Biochemist: The target is a 3'-5' exoribonuclease from Massilia, and the binder is an 84-residue minibinder.
Target sequence: MNLVFLDTEFTNFNNPELISIGLASSDSANFYAEVDYVASSCSEFVHKVVVPLLSCNSQISTEHLRDKILRWFDSIRGTSPIVICYDSDYDRILFLRLFDNNLPNFLILRSIGYRHINGVKRADFYLSNNLDEHHALNDAMALRYAFRGWTRTVR
Starting binder sequence: MSERAQKKVEEDEAIFKRLANSPKMILQFFENADELDSLFVQEKRWIEWDDDDDEEERQVRKGLRPLFKEFIKEMKEKAAELKQ

The predicted pose of the binder on its target:
Amino acid sequence: MNLVFLDTEFTNFNNPELISIGLASSDSANFYAEVDYVASSCSEFVHKVVVPLLSCNSQISTEHLRDKILRWFDSIRGTSPIVICYDSDYDRILFLRLFDNNLPNFLILRSIGYRHINGVKRADFYLSNNLDEHHALNDAMALRYAFRGWTRTVR
Amino acid sequence: MSERAQKKVEEDEAIFKRLANSPKMILQFFENADELDSLFVQEKRWIEWDDDDDEEERQVRKGLRPLFKEFIKEMKEKAAELKQ
């Protein structure tokens, strides 16, 4: 089973629009991209914390992003399905919107929470790697590092 | 305690030590308690959760409870020193 940990950064909570997306596979493959976003839509927090961490190297349309992500998924999965793990409804909503709410059949969205995420490992990821929070790829990698698993046998 | 459970407890104990010895983490605990509290509140929920459907996980939580309690006490003490 291919797990991919998802994180997004977005402009604001009222009318969120995607700024960047990070995807971290259980096999240590990473994907990161930034999209053309409306700077005037960004909250003060986003301007101060998120924007300075952006690469600003190449920002693309959401349609081009969708195609890049699909190629990346194909490169890691073969014929296997992918479980997309997310810890925020904003991540789920923005990811679905990227696909016009029409996900390919090989994608399964799964919410993860305190039962699945080791909170102290998550904090330790940023400390030990000297990385900043509120960067979509860093945050996705932190989730991957902190994930406990959810495979259990009921007794 | 199984060998796997003991290893997981020891891994988290080492993390507690790293976090408690990081001025950055102590400052975040002091100044940004909601975000850092959210991370540790989630971990507290998991550690204190009484669920018997995964015996290894139960063993890990049991081993972590006293260590996490001491870790939080240490973080509070060090954060209080920063108020000075």
């Amino acid at each position: 089973m291919n797990l991919v940990f998802l994180d997004t950064e977005f402009t604001n909570f009222n009318n969120p629009e995607l700024i960047s997306i990070g995807l971290a596979s259980s096999d240590s493959a990473n994907f990161y991209a930034e999209v053309d976003y409306v700077a005037s839509s960004c909250s003060e927090f986003v301007h101060k914390v998120v924007v300075p961490l952006l690469s600003c190297n190449s920002q693309i349309s959401t349609e081009h992003l969708r195609d890049k992500i699909l190629r990346w998924f194909d490169s890691i999965r073969g014929t296997s399905p992918i479980v997309i793990c997310y810890d925020s409804d904003y991540d789920r909503i923005l990811f679905l919107r990227l696909f016009d709410n029409n996900l390919p059949n090989f994608l399964i969205l799964r919410s993860i929470g305190y039962r699945h995420i080791n909170g102290v490992k998550r904090a330790d990821f940023y400390l030990s790697n000297n990385l900043d929070e509120h960067h979509a790829l860093n945050d996705a990698m932190a989730l991957r590092y902190a994930f406990r698993g959810w495979t259990r046998t009921v007794r | 305690m199984s060998e796997r459970a003991q290893k997981k407890v020891e891994e988290d104990e080492a993390i507690f030590k790293r976090l408690a010895n990081s001025p950055k983490m102590i400052l975040q605990f002091f100044e940004n308690a909601d975000e850092l509290d959210s991370l540790f509140v989630q971990e507290k929920r998991w550690i204190e959760w009484d669920d018997d459907d995964d015996e290894e996980e139960r063993q890990v939580r049991k081993g972590l409870r006293p260590l996490f309690k001491e870790f939080i006490k240490e973080m509070k003490e060090k954060a209080a020193e920063l108020k000075q």
None of the binders discussed here has been made or tested; the structures and the effects on binding are all computed predictions. The first mutant carries M25E, Q42M and R45E. In the starting design, binder Met25 on helix 2 only grazes target Ala123 and Leu127, while Gln42 and Arg45 on helix 3 both pack against target Tyr114. How does it compare?

Structural biologist: It is predicted to weaken binding greatly, so the starting design remains the incumbent. The model settles on no trustworthy pose, which leaves no new contacts to read. One plausible factor is that M25E puts a charge beside nonpolar Ala123 and Leu127, but the three substitutions can't be separated.

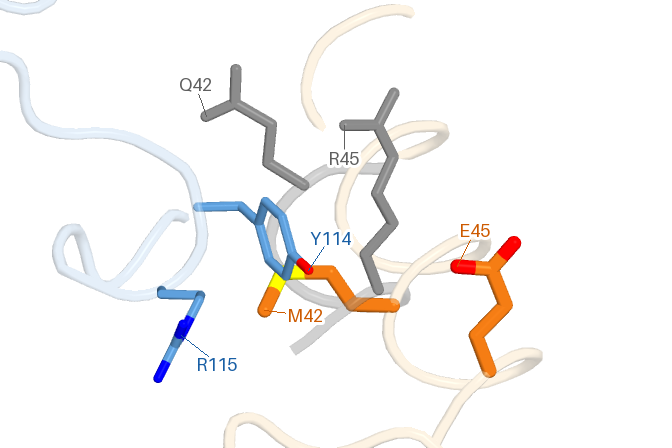
Binder substitutions R45E and Q42M beside target Tyr114 and Arg115, with the old side chains in gray, the new ones in orange and the target's residues in blue. Only one of the repeated predictions is pictured each time, with dashes for its possible hydrogen bonds; the discussion ignores those that don't recur across predictions.

Biochemist: Next, D12Y, R18N and E43N together. Asp12 on helix 1 hydrogen-bonds to target Asn118. Arg18, on the same helix, forms a salt bridge with target Asp124. Glu43 on helix 3 hydrogen-bonds to the backbone of target Gly119 and pairs with target Arg148.

Structural biologist: This mutant underperforms the incumbent by a wide margin in silico, and again no reliable pose emerges. All three substitutions remove a charge, and two of those charges sit opposite a target residue of opposite sign. Losing that attraction probably hurts, though the result can't be pinned on one position.

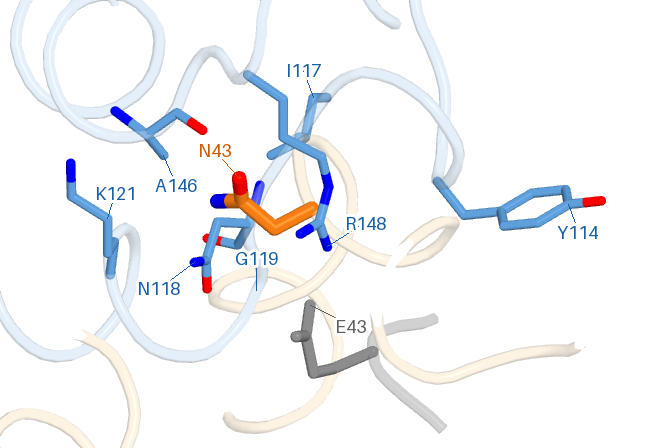
Binder substitution E43N, with target Tyr114, Ile117, Asn118, Gly119, Lys121, Ala146 and Arg148.

Biochemist: What about F16M, W49P and D53V? Phe16 on helix 1 packs on target Val120. Trp49 and Asp53 lie in the loop after helix 3, where Trp49 only brushes target Arg115 and Asp53 lightly touches Arg115, Arg152, Thr153 and Val154.

Structural biologist: Predicted binding is much weaker, and the incumbent stays. The model offers no dependable placement for this one either. D53V takes a negative charge away from two target arginines, and F16M gives up an aromatic ring. Either could contribute, but the combination doesn't say which matters.

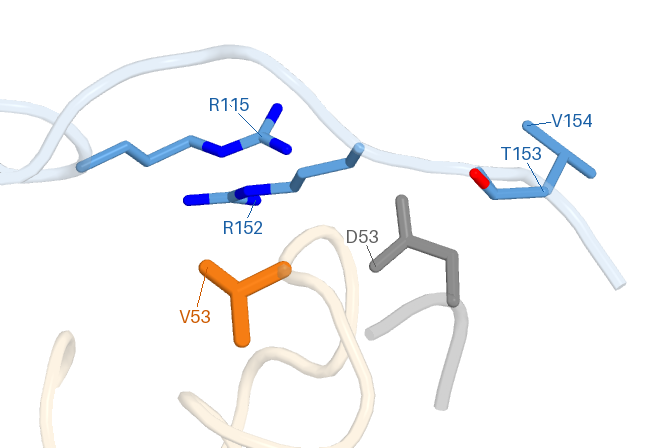
Binder substitution D53V near target Arg115, Arg152, Thr153 and Val154.

Biochemist: Then take position 16 alone, with F16A. The phenylalanine it replaces is the one packed on target Val120.

Structural biologist: The single substitution is predicted to weaken binding severely, and confidence in the pose is lost with it. Here the effect belongs to one residue. Alanine is much smaller than phenylalanine, so it likely leaves Val120 without its hydrophobic partner.

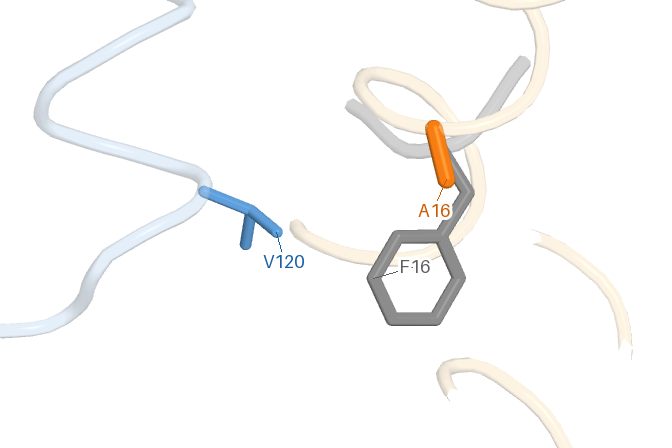
Binder substitution F16A facing target Val120.

Biochemist: E55D is also a single change. Glu55 is on helix 4 and has no lasting contact with the target.

Structural biologist: Predicted binding is essentially unchanged, so the incumbent is kept as it is. Asp55 makes no lasting contact either. The swap keeps the negative charge and only shortens the side chain, at a site that appears to matter little to the interface.

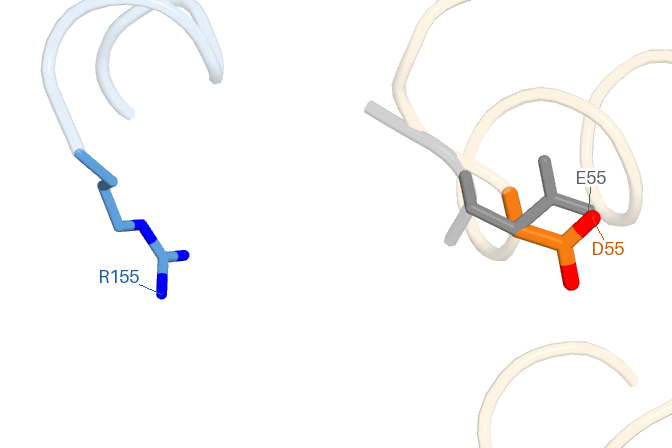
Binder substitution E55D, with target Arg155.

Biochemist: The next mutant combines K24E, E35Q and L39E. Lys24 on helix 2 slightly touches target Leu131. Glu35, in a loop, and Leu39, on helix 3, have no steady target contact.

Structural biologist: It falls far behind the incumbent in silico, without a pose worth trusting. The old contacts don't explain so large a drop, because these residues did little at the interface. The cause stays open, as does each substitution's share of it.

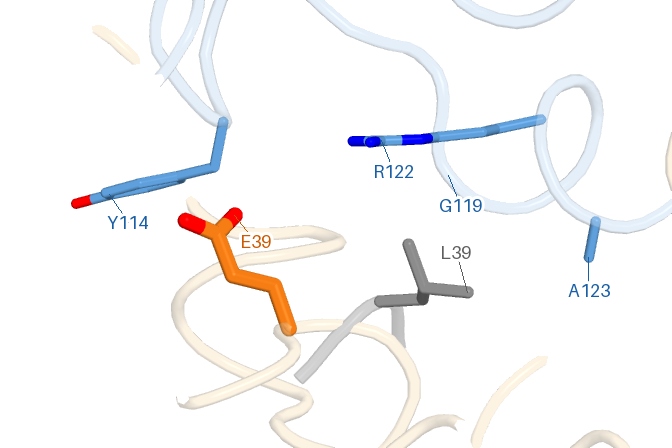
Binder substitution L39E, with target Tyr114, Gly119, Arg122 and Ala123.

Biochemist: Position 39 comes up again in L39I, Q42K and W49Y. In the incumbent, Leu39 lacks a steady contact, Gln42 packs on target Tyr114, and Trp49 just brushes target Arg115.

Structural biologist: This mutant outperforms the incumbent in silico and replaces it, so Ile39, Lys42 and Tyr49 are all carried forward. Ile39 now packs on target Gly119, Lys42 keeps the packing on Tyr114, and Tyr49 packs on Arg115. Elsewhere, binder Met25 gains packing on Ala123, while Phe40 loses its contact with Val120. The fuller contacts at 39 and 49 may account for the gain, but the three changes arrive together and share the credit.

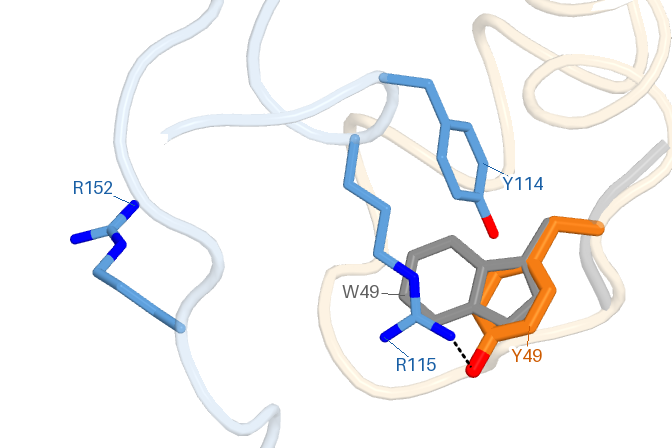
Binder substitution W49Y near target Tyr114, Arg115 and Arg152.

Biochemist: On that new incumbent, I39F tests a bigger side chain at the position that now packs on target Gly119.

Structural biologist: Predicted binding is much weaker. Phe39 has no steady target contact, and Met25 also loses its packing on Ala123. The larger aromatic ring probably doesn't fit where isoleucine does. The incumbent keeps Ile39.

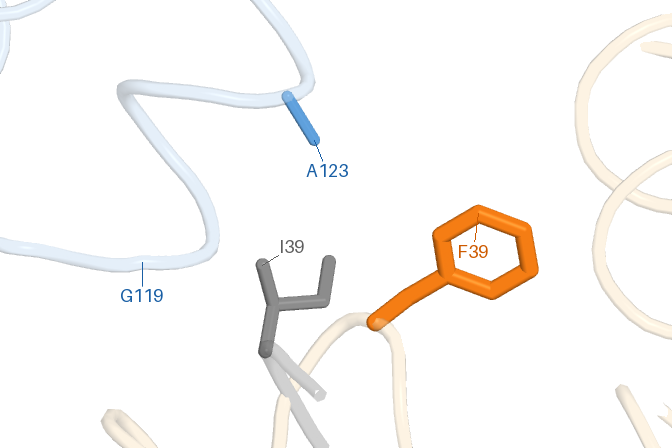
Binder substitution I39F, with target Gly119 and Ala123.

Biochemist: Now I15L, E43Q and R45I. Ile15 on helix 1 packs on target Val120, Lys121 and Asp124. Glu43 holds the Gly119 backbone and the salt bridge with Arg148, and Arg45 packs on Tyr114.

Structural biologist: The mutant is predicted to bind far less well, yet most contacts survive. Leu15 touches the same three residues, and Ile45 still packs on Tyr114. Gln43 keeps the hydrogen bond to the Gly119 backbone, adds packing on Val120, and hydrogen-bonds to Arg148 in place of the salt bridge. Binder Leu19 also packs on Asp124, and binder Arg61 comes close to target Arg115, which has the same charge. Losing the negative charge at 43 is a reasonable suspect, but the contacts don't fully explain the size of the drop. The incumbent stands.

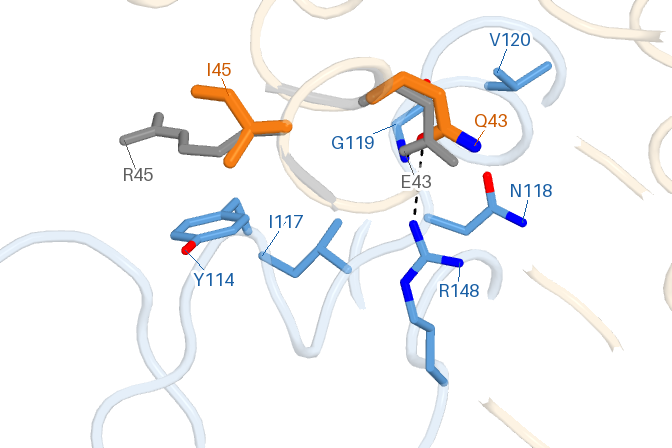
Binder substitutions E43Q and R45I, with target Tyr114, Ile117, Asn118, Gly119, Val120 and Arg148.

Biochemist: I15V isolates position 15, where isoleucine packs on Val120, Lys121 and Asp124.

Structural biologist: It underperforms the incumbent in silico, though not drastically. Val15 still reaches all three residues. Leu19 gains packing on Asp124 and Phe40 on Val120, while Met25 lets go of Ala123. Valine is slightly smaller, so it may simply fill the site less well. Ile15 stays.

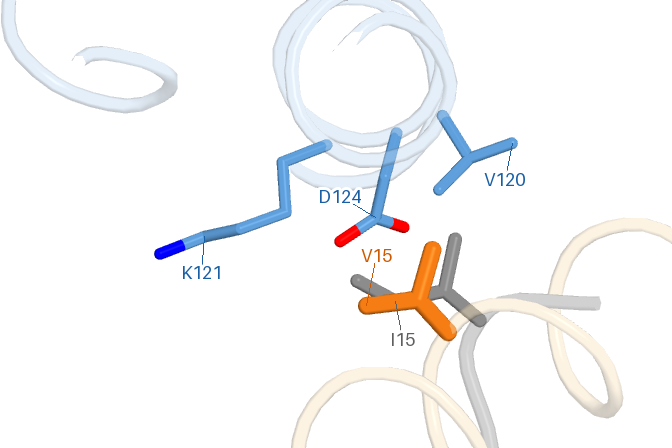
Binder substitution I15V against target Val120, Lys121 and Asp124.

Biochemist: Another triple is E11Y, R18K and Y49F. Glu11 and Arg18, both on helix 1, form salt bridges with target Lys121 and Asp124 respectively. Tyr49 packs on Arg115.

Structural biologist: Predicted binding drops steeply, and the pose can't be relied on. R18K preserves the positive charge and Y49F preserves the ring, whereas E11Y removes the negative charge facing Lys121. That makes E11Y a candidate for the damage, not a proven cause. The incumbent is unchanged.

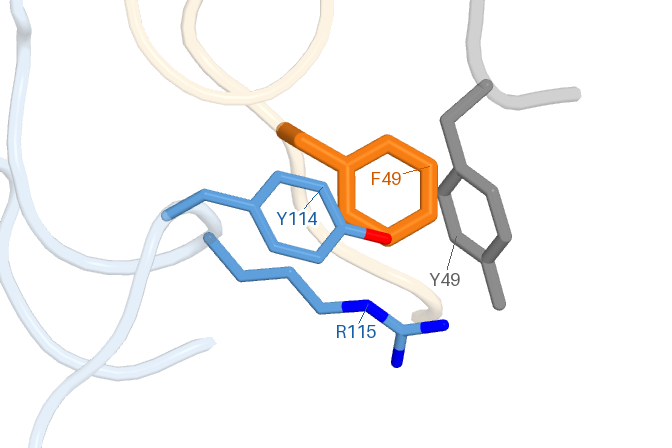
Binder substitution Y49F near target Tyr114 and Arg115.

Biochemist: E43R reverses the charge at position 43, where glutamate hydrogen-bonds to the Gly119 backbone and pairs with Arg148.

Structural biologist: This one is predicted to weaken binding strongly. Arg43 finds a hydrogen bond to target Asn118 and packs on Asn118 and Val120, but it sits close to Arg148, and Trp46 loses its packing on Tyr114. Like charges repel, so an attraction has probably become a repulsion. Glu43 is retained.

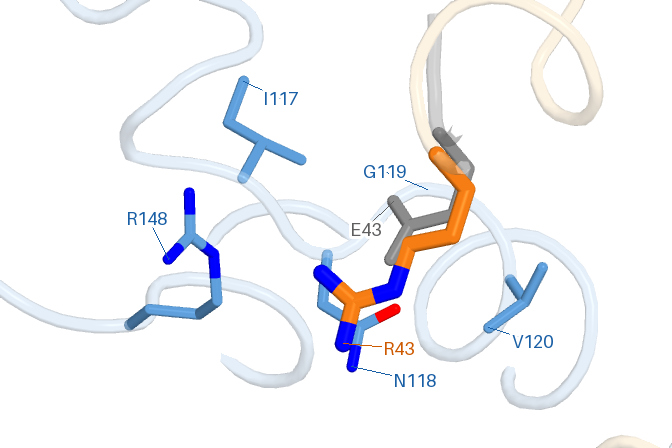
Binder substitution E43R, with target Ile117, Asn118, Gly119, Val120 and Arg148.

Biochemist: And R45E by itself? Arg45 packs on Tyr114.

Structural biologist: Predicted binding is weaker, by a moderate step. Glu45 makes only slight contact with Tyr114. The shorter side chain likely gives up most of that packing, so the incumbent keeps Arg45.

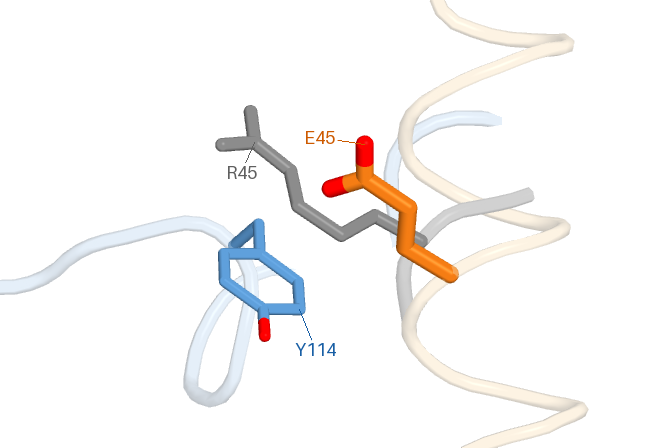
Binder substitution R45E beside target Tyr114.

Biochemist: Y49E swaps the loop tyrosine, which packs on Arg115, for an acid.

Structural biologist: The mutant is predicted to strengthen binding and becomes the new incumbent, with Glu49 carried forward alongside Ile39 and Lys42. Glu49 forms a salt bridge with Arg115 and packs on Tyr114. Opposite charges attract, which probably suits this arginine better than tyrosine's packing did. As a single substitution, it earns the credit itself.

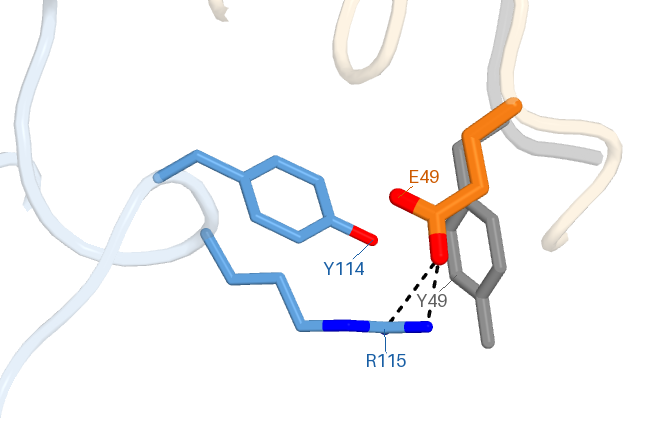
Binder substitution Y49E, with target Tyr114 and Arg115.

Biochemist: With Glu49 in place, consider I39F, K42Q and D53P. Ile39 packs on Gly119, Lys42 packs on Tyr114, and Asp53 lightly touches Arg152.

Structural biologist: It trails the incumbent in silico. Phe39 again has no steady contact, Gln42 still packs on Tyr114, and Pro53 makes only light contact with Arg152 and Val154. Leu19 trades Ala123 for Asp124, Phe40 gains Val120, Glu43 gains Asn118, and Met25 loses Ala123. The poor fit of phenylalanine at 39 probably contributes, as it did alone, but the other two changes may add to it. Nothing is carried forward.

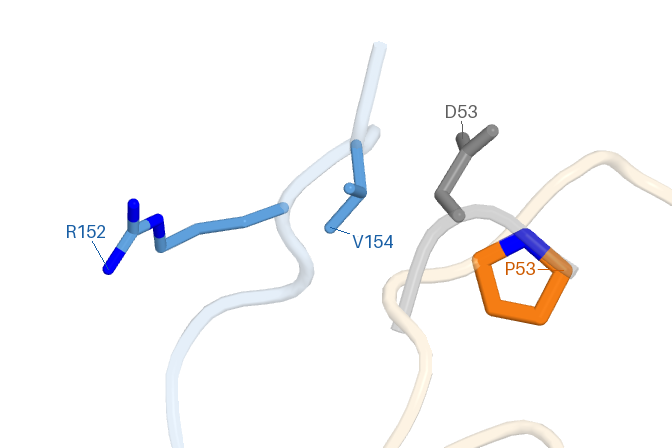
Binder substitution D53P near target Arg152 and Val154.

Biochemist: Consider L19W, E49M and D53E. Leu19 on helix 1 packs on Val120 and Ala123, Glu49 packs on Tyr114 and pairs with Arg115, and Asp53 lightly touches Arg152.

Structural biologist: Predicted binding is weaker, even though several contacts are gained. Trp19 packs on Ala123, Asp124 and Leu127 and hydrogen-bonds to Asp124. Met49 packs on Tyr114 and Arg115, and Glu53 forms a salt bridge with Arg115. Arg18 and Lys24 gain hydrogen bonds to Ser128 and Asn130. Met25 shifts from Ala123 to Leu127, which Ser22 no longer touches. The contact list doesn't explain the loss, and the substitutions can't be separated. The incumbent holds.

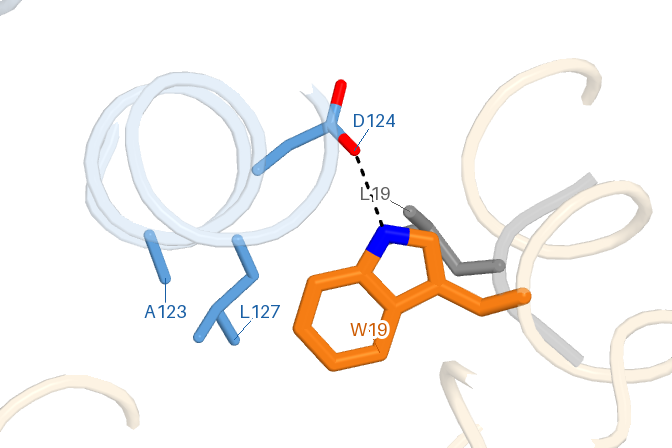
Binder substitution L19W, with target Ala123, Asp124 and Leu127.

Biochemist: So which design finishes as the best?

Structural biologist: The one carrying L39I, Q42K and W49E relative to the start. Its predicted binding is far stronger than the starting design's, and its modelled interface is confident.
Final binder sequence: MSERAQKKVEEDEAIFKRLANSPKMILQFFENADELDSIFVKEKRWIEEDDDDDEEERQVRKGLRPLFKEFIKEMKEKAAELKQ

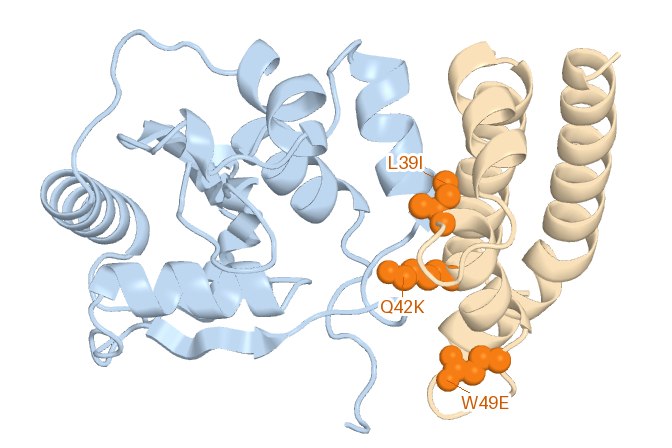
The whole final complex, with the target in pale blue, the binder in pale orange, and the side chains that differ from the start as orange spheres.

Biochemist: What does this target want from a binder?

Structural biologist: The predictions favor a hydrophobic helix 1 face against Val120 and its neighbors. Phe16 needs its bulk, since alanine there is costly, and Ile15 is preferred over valine. Leucine at 15 was seen only in a losing combination.

On helix 3, they favor glutamate at 43, facing Arg148. Arginine is clearly unfavorable there, while glutamine and asparagine appear only in weaker combinations. Isoleucine suits position 39 beside Gly119, and phenylalanine should be avoided. Arg45 is better than glutamate against Tyr114. Lys42 belongs to an improved combination, but its own share is unknown.

In the loop, an acid at 49 is favored to pair with Arg115. Asp12, Glu11 and Arg18 have sensible polar or charged partners, though their changes were never isolated. Trp46 and Asp51 also contact the target but were never varied, so keeping them is the cautious choice.

Above all, match charge to the target's arginines, keep the nonpolar contacts well filled, and don't assume that more contacts mean stronger predicted binding.